Client: My target is a DOMON-like domain-containing protein from Alphaproteobacteria, and my starting design is a nanobody. How does it sit on the target?

Target sequence: MHELVLHPDCVAGPIKRVSAAIQPTPDGCRAKFRLDGDIGQIKVPVHAASERMDNLWKTTCFEIFWQPHGGSSYREFNLSPSSRWAAYDFDGFRENSRDAPVPAIAIACAAHDAKLELEAGIASALPLPADVALNAIVEDVDGNIEFWALAFADGKPEFHSDICRALTLEPL

Starting nanobody: QVQLQESGGGLVQAGGSLRLSCAASGNIFLGESMGWYRQAPGKEREFVAAIFGVDLTVYADSVKGRFTISRDNAKNTVYLQMNSLKPEDTAVYYCASFVEPYWGQGTQVTVSS

Folding the sequences together gives this model.
């Protein structure tokens, strides 16, 4: 598990620690995210159908950015506690955004008083080696937003920055 | 190459049960994510269920609570247990792998009222 850092512009809120892990598989990857803190003070999207949906990042949501070595293209995954998900391809920094051809993502989420755990299985073409970002967006009950990542570039939170892709995955 | 063969379809009365099997052969099956899709006459193929690795499953809302996907890695087989069947479940059921998508030939399930 990697510990994520809160963006310096964020006010400390109900979540004290965020951690994440990712493991490549022959057909995609498996990821885990954990929030430690007062889960009753954050918005946790209610369970819904496992379907692709846009704009999941506007509330509590987890993200993976996957950039294979050798180019500027990357794939963004948005993973909701509701079981909804999204996947997008980019040719470079926010360039030519389009839906990625991902057939399915499975999400299991368990929320308790002091922790939330999310596990995802992703069936996706994810070339290796790659640089990867692991992010969390946490919305509290008052509408304040926390941004968590492996690393942040200077300035405003920008999850598309290659600085955030601080984890290198080697070939299997 | 992966080859997928579905079996276990047939005619069943509403409220009944069937178990579909998807036998995988070829180069690799262990750890590969597998799914079931179905296609009713005149409709697009729709997602039914998937299993990721050994323990992570997802279901379409229309089958949740009634269908269970599972796998037996020793037999290279994925199963779909279908309980409380409804006429709306009538379709050809397809097994699929996701990454290099291989599809089986399909097995017909017909649920009579």
């Amino acid at each position: 598990m990697h510990e994520l850092v809160l963006h310096p512009d964020c006010v400390a809120g109900p979540i004290k620690r965020v951690s994440a892990a990712i493991q490549p598989t022959p057909d995609g990857c498996r990821a885990k995210f954990r929030l430690d803190g007062d889960i009753g003070q954050i918005k946790v999207p209610v369970h819904a159908a496992s379907e692709r949906m846009d704009n999941l990042w506007k509330t509590t949501c987890f993200e993976i950015f996957w950039q294979p070595h050798g180019g500027s293209s990357y794939r963004e995954f948005n993973l909701s506690p509701s079981s909804r998900w999204a996947a997008y391809d980019f040719d470079g920094f926010r360039e030519n955004s389009r839906d990625a051809p991902v057939p399915a993502i499975a999400i299991a989420c368990a929320a308790h008083d002091a922790k939330l755990e999310l596990e995802a299985g992703i069936a996706s073409a994810l070339p290796l080696p790659a640089d990867v970002a692991l992010n969390a967006i946490v919305e509290d009950v008052d509408g304040n937003i926390e941004f968590w990542a492996l690393a942040f570039a200077d300035g405003k939170p920008e999850f598309h920055s290659d600085i955030c892709r601080a984890l290198t995955l080697e070939p299997l | 190459q992966v080859q997928l063969q579905e079996s276990g379809g047939g005619l069943v009365q509403a409220g009944g049960s069937l178990r579909l099997s998807c036998a995988a052969s070829g180069n690799i099956f262990l750890g590969e994510s597998m799914g079931w899709y179905r296609q009713a006459p005149g409709k697009e193929r729709e997602f039914v269920a998937a299993i990721f690795g050994v323990d992570l499953t997802v279901y379409a809302d229309s089958v949740k609570g009634r269908f269970t996907i599972s796998r037996d890695n020793a037999k290279n087989t994925v199963y779909l247990q279908m309980n409380s069947l409804k006429p709306e479940d009538t379709a050809v059921y397809y097994c699929a792998s996701f990454v290099e998508p291989y599809w089986g030939q399909g097995t017909q399930v017909t649920v009579s009222s």

Consultant: It has no reliably predicted position, so its contacts cannot be named. All the structures and binding effects here are predictions, and none has been measured. Residues are numbered sequentially along each chain, not by an antibody scheme.

Client: The first trial is Thr57Tyr, in the nanobody's CDR2 loop. What happens?

Consultant: It is a predicted loss. A small hydroxyl-bearing side chain becomes a large aromatic one, but neither version has a dependable pose, so contacts cannot explain the result. The starting design remains the current lead.

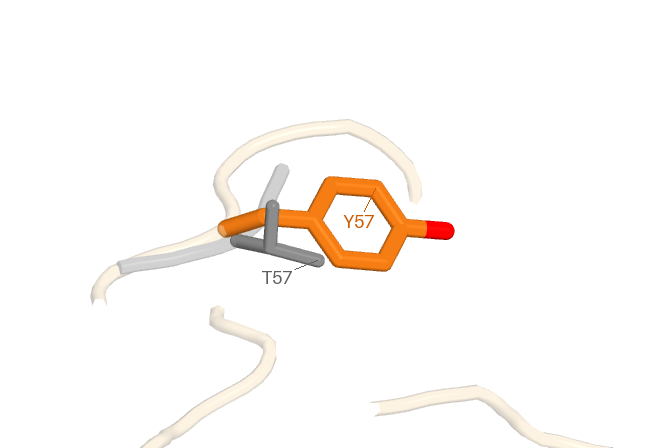
Thr57Tyr is shown with the old binder laid onto the new pose, the old side chain gray and the new one orange, while target residues, blue in close-ups, are too distant to be drawn. The close-ups each come from a single predicted structure, whose polar contacts are dashed; the text follows the consensus of the predictions, so the two can differ.

Client: What about its neighbour, with Leu56Gln?

Consultant: That replacement is predicted to be harmful. It trades a hydrophobic side chain for a polar amide, and the nanobody's placement stays uncertain. Leucine is kept.

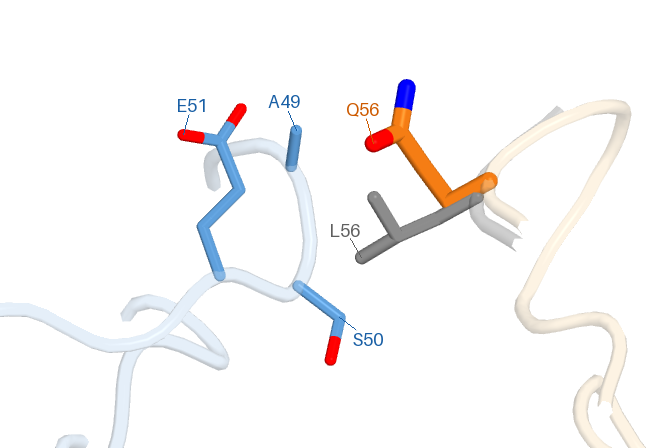
Leu56Gln is shown with target Ala49, Ser50 and Glu51, the old binder laid onto the new pose.

Client: And Asp55Gly, in the same loop?

Consultant: This variant is expected to be a weaker binder and is dropped. Glycine removes a negative charge and loosens the backbone, though without a settled pose before or after, I cannot say which matters.

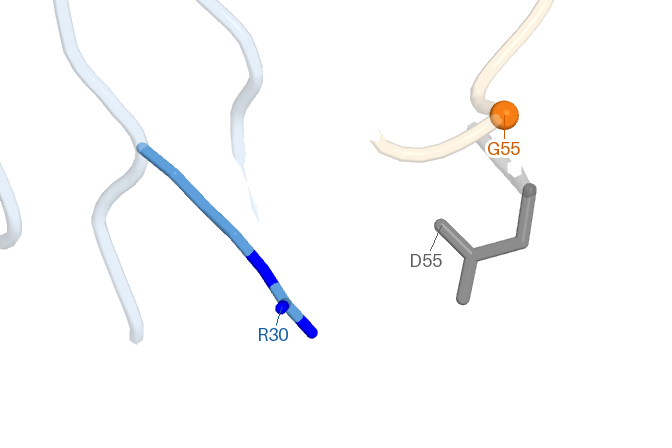
Asp55Gly is shown with target Arg30.

Client: How does Val58Phe, also in CDR2, fare?

Consultant: It gives a predicted loss. The side chain stays hydrophobic and grows considerably, but there is still no trustworthy interface to interpret. The starting design stands.

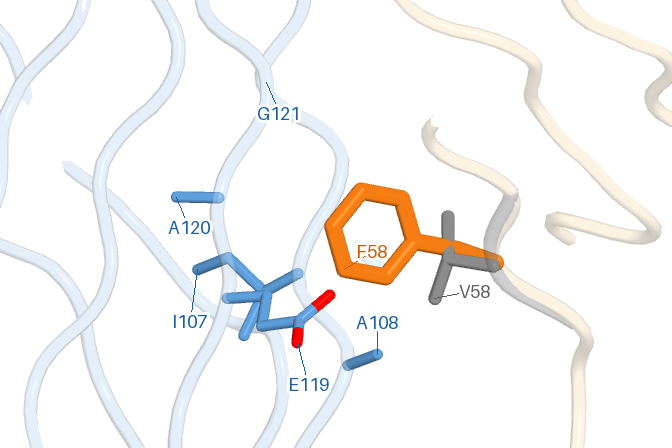
Val58Phe is shown with target Ile107, Ala108 and Glu119 to Gly121, the old binder laid onto the new pose.

Client: How does Val58Ala fare?

Consultant: It gives a large predicted gain. The nanobody now takes up a well-defined position, with its Ala58 resting against Ala106 on a target strand. Alanine offers only a methyl group, so I infer that the loop must come very close here and that valine and phenylalanine are too bulky to allow it. This design becomes the current lead.

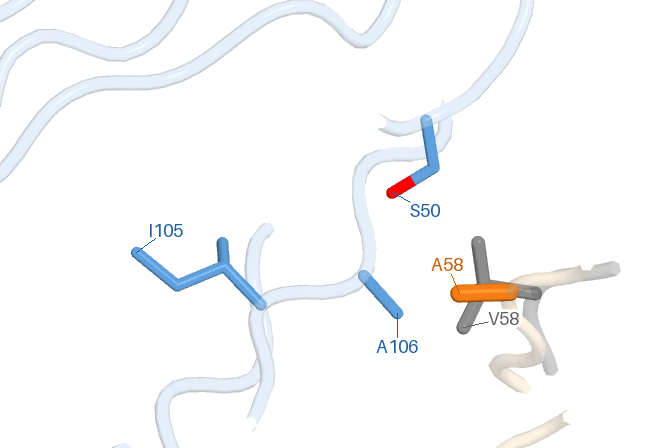
Val58Ala is shown with target Ser50, Ile105 and Ala106.

Client: What does Glu32Arg do, over in CDR1?

Consultant: It is predicted to be helpful. The binder's Glu32 made a salt bridge with target Arg30 and a backbone hydrogen bond to target Asp27. Arg32 gives up both and lies against Pro26 and Asp27 in a target loop, while binder Val99 in CDR3 gains contact with target Ser124.

A long, positive side chain may suit the surface around the acidic Asp27, although no new salt bridge appears. An existing salt bridge, then, is not always worth preserving. Arg32 joins Ala58 in the current lead.

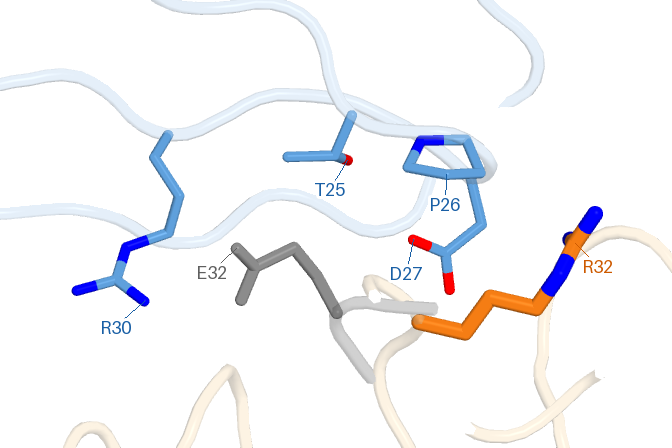
Glu32Arg is shown with target Thr25, Pro26, Asp27 and Arg30.

Client: Back in CDR2, what comes of Leu56His?

Consultant: A large predicted loss. In the current lead, Leu56 nestles among the target's strands, touching Arg30, Ala106, Ile107, Ala108 and Ala120. With histidine, the nanobody no longer has a clear placement. This largely nonpolar patch probably suits an aliphatic side chain better than a polar ring, and leucine stays.

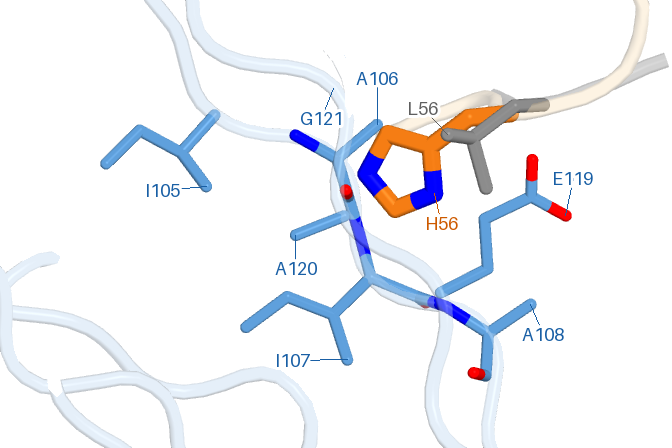
Leu56His is shown with target Ile105 to Ala108 and Glu119 to Gly121, the variant laid onto the earlier design's pose.

Client: And Leu56Ile?

Consultant: That variant is expected to be a much weaker binder. Leucine's contacts with the strands again give way to an uncertain pose. Isoleucine matches leucine in size and is also hydrophobic, but it branches closer to the backbone, which suggests that this patch selects for shape too. The current lead is unchanged.

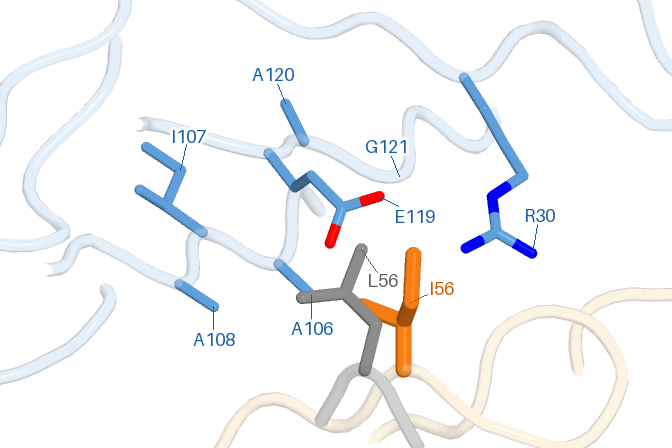
Leu56Ile is shown with target Arg30, Ala106 to Ala108 and Glu119 to Gly121.

Client: The next trial is Ser33Ala, in CDR1. What is the outcome?

Consultant: It brings a predicted gain. The binder's Ser33 hydrogen-bonded to target Asp27 through both backbone and side chain, and Ala33 keeps only the backbone bond. Losing a bond does not itself explain an improvement. Possibly the hydroxyl costs more to pull out of water than its bond repays. Ala33 is carried forward with Arg32 and Ala58.

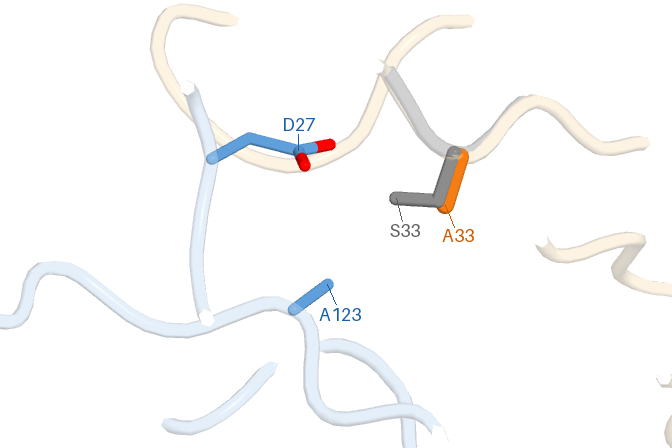
Ser33Ala is shown with target Asp27 and Ala123.

Client: What about Phe52Gly, in CDR2?

Consultant: It is predicted to be very harmful. The binder's Phe52 spans two target strands, covering Ala104, Ile105 and Ala106 on one and Gly121, Ile122 and Ala123 on the other. The alanines and glycine there probably leave a shallow surface that a broad ring can cover. The replacement removes that ring entirely, and the pose becomes unreliable, so Phe52 is retained.

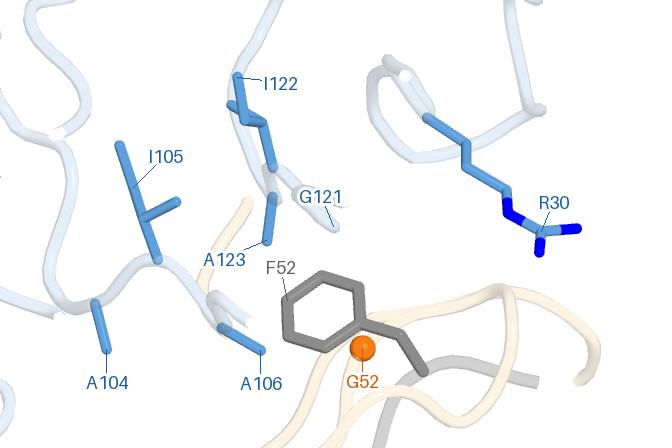
Phe52Gly is shown with target Arg30, Ala104 to Ala106 and Gly121 to Ala123.

Client: How does Tyr59Gln, further along CDR2, compare?

Consultant: It is predicted to be harmless, with no real gain either. Tyrosine and glutamine both only graze target Ser50, which may be why the exchange matters so little. Binder Leu56 also loses a contact with target Glu119, at no evident cost. The current lead keeps Tyr59.

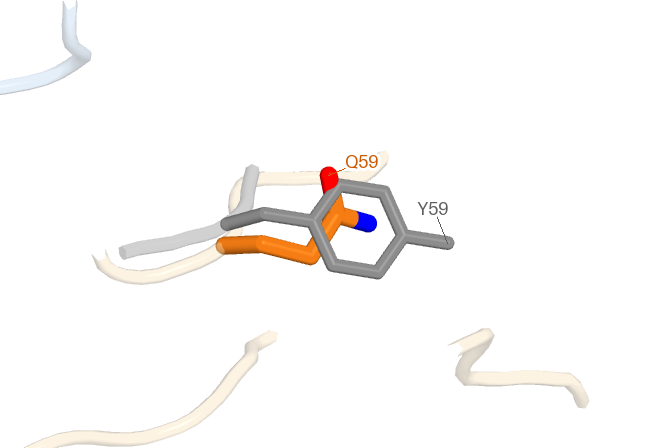
Tyr59Gln is shown with no target residue near enough to be drawn.

Client: What happens with Ala33His?

Consultant: There is a large predicted loss. His33 keeps the backbone hydrogen bond to target Asp27 and adds packing against that residue and target Ala123. Elsewhere, however, binder Leu56 loses target Ile107, and binder Val99 loses target Ala123.

My inference is that the larger ring wedges into a tight space and disturbs the fit around it. New local contacts can come at the expense of the wider interface. Alanine stays.

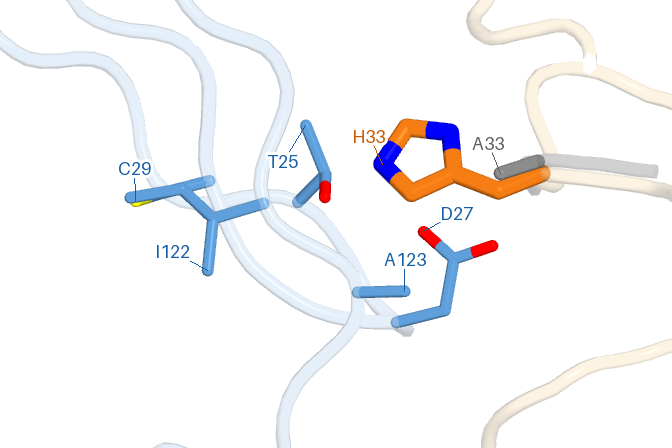
Ala33His is shown with target Thr25, Asp27, Cys29, Ile122 and Ala123.

Client: And Ala58Tyr?

Consultant: The result is expected to be a far weaker binder, and it is set aside. Alanine sat against target Ala106, whereas tyrosine leaves the nanobody without a convincing pose. Together with valine and phenylalanine at this position, it points to a lack of room.

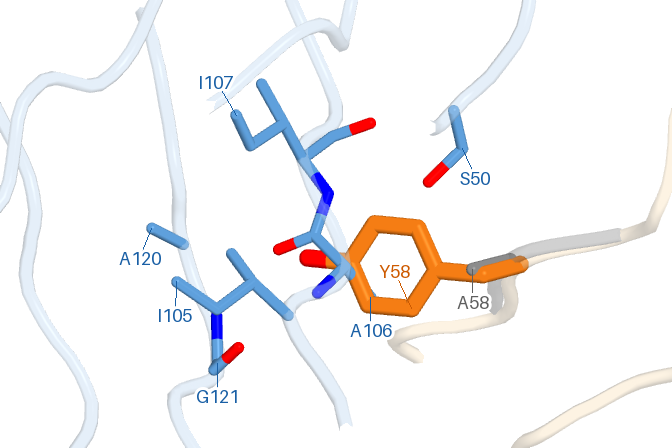
Ala58Tyr is shown with target Ser50, Ile105 to Ile107, Ala120 and Gly121, the variant laid onto the earlier design's pose.

Client: What is the effect of Gly31Arg, in CDR1?

Consultant: This replacement is predicted to be harmful. Gly31 only brushed target Thr25, Pro26 and Asp27. Arginine settles against Pro26, while binder Leu56 loses its contact with target Glu119. That contact also vanished harmlessly with Tyr59Gln, so the contacts do not clearly account for the loss. The loop may need glycine's backbone freedom, and the current lead keeps it.

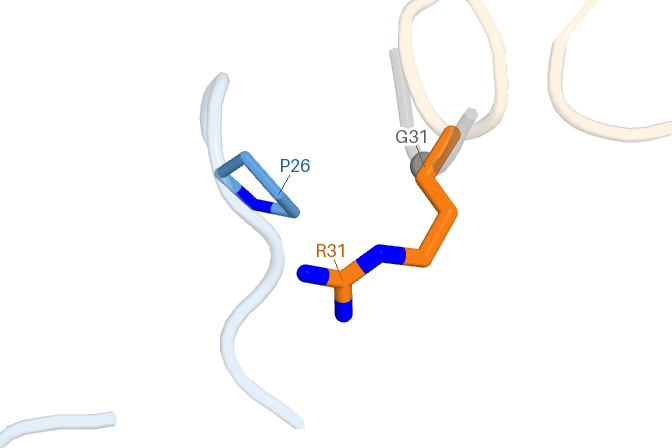
Gly31Arg is shown with target Pro26.

Client: What about Leu56Asn?

Consultant: The predicted loss is large. Leucine touched target Arg30, Ala106, Ile107, Ala108, Glu119 and Ala120, and with asparagine no dependable interface remains. A polar amide is probably a poor substitute for leucine's hydrocarbon tip on this patch, so the replacement is not adopted.

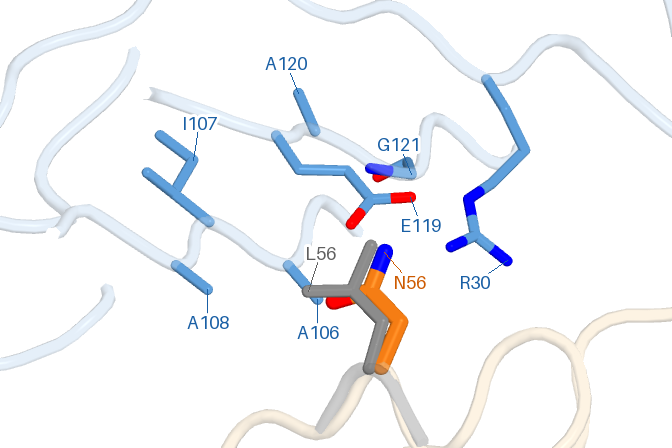
Leu56Asn is shown with target Arg30, Ala106 to Ala108 and Glu119 to Gly121, the variant laid onto the earlier design's pose.

Client: Which design comes out best overall?

Consultant: The one carrying Glu32Arg/Ser33Ala/Val58Ala. It has a confidently predicted interface and is expected to be a much stronger binder than the starting design.

Its sequence is: QVQLQESGGGLVQAGGSLRLSCAASGNIFLGRAMGWYRQAPGKEREFVAAIFGVDLTAYADSVKGRFTISRDNAKNTVYLQMNSLKPEDTAVYYCASFVEPYWGQGTQVTVSS

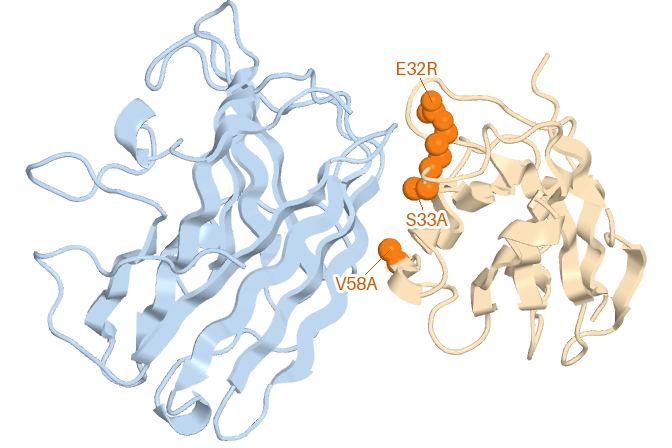
The whole final complex is shown with the target pale blue, the binder pale orange and the Glu32Arg/Ser33Ala/Val58Ala side chains as orange spheres.

Client: So what does this target want from a binder?

Consultant: The predictions favor a closely fitted, nonpolar CDR2 against the target's alanine-rich strands. That means a broad ring at binder position 52, leucine in particular at 56, and a side chain as small as alanine at 58. In CDR1, facing target Pro26 and Asp27, they favor glycine at 31, arginine over glutamate at 32, and alanine at 33, where the backbone supplies the hydrogen bond.

In CDR3, Phe98 covers target Pro103, Ala104 and Ala123, and Val99 meets target Asp27, Ala123 and Ser124. From the nanobody's framework, Asp61 touches target Ala49 and Lys64 hydrogen-bonds to target His47. None of these binder positions was varied, so their preferences are unknown. Binder Asp55 forms a salt bridge with target Arg30 and looks worth keeping, although its only trial came before there was a reliable pose. Position 59, at the edge, tolerates glutamine.

The predictions argue against bulk at 33 or 58, arginine at 31, removing the ring at 52, and polar or differently branched side chains at 56. Throughout, they favor side chains that fit the available space over those that merely add a local contact.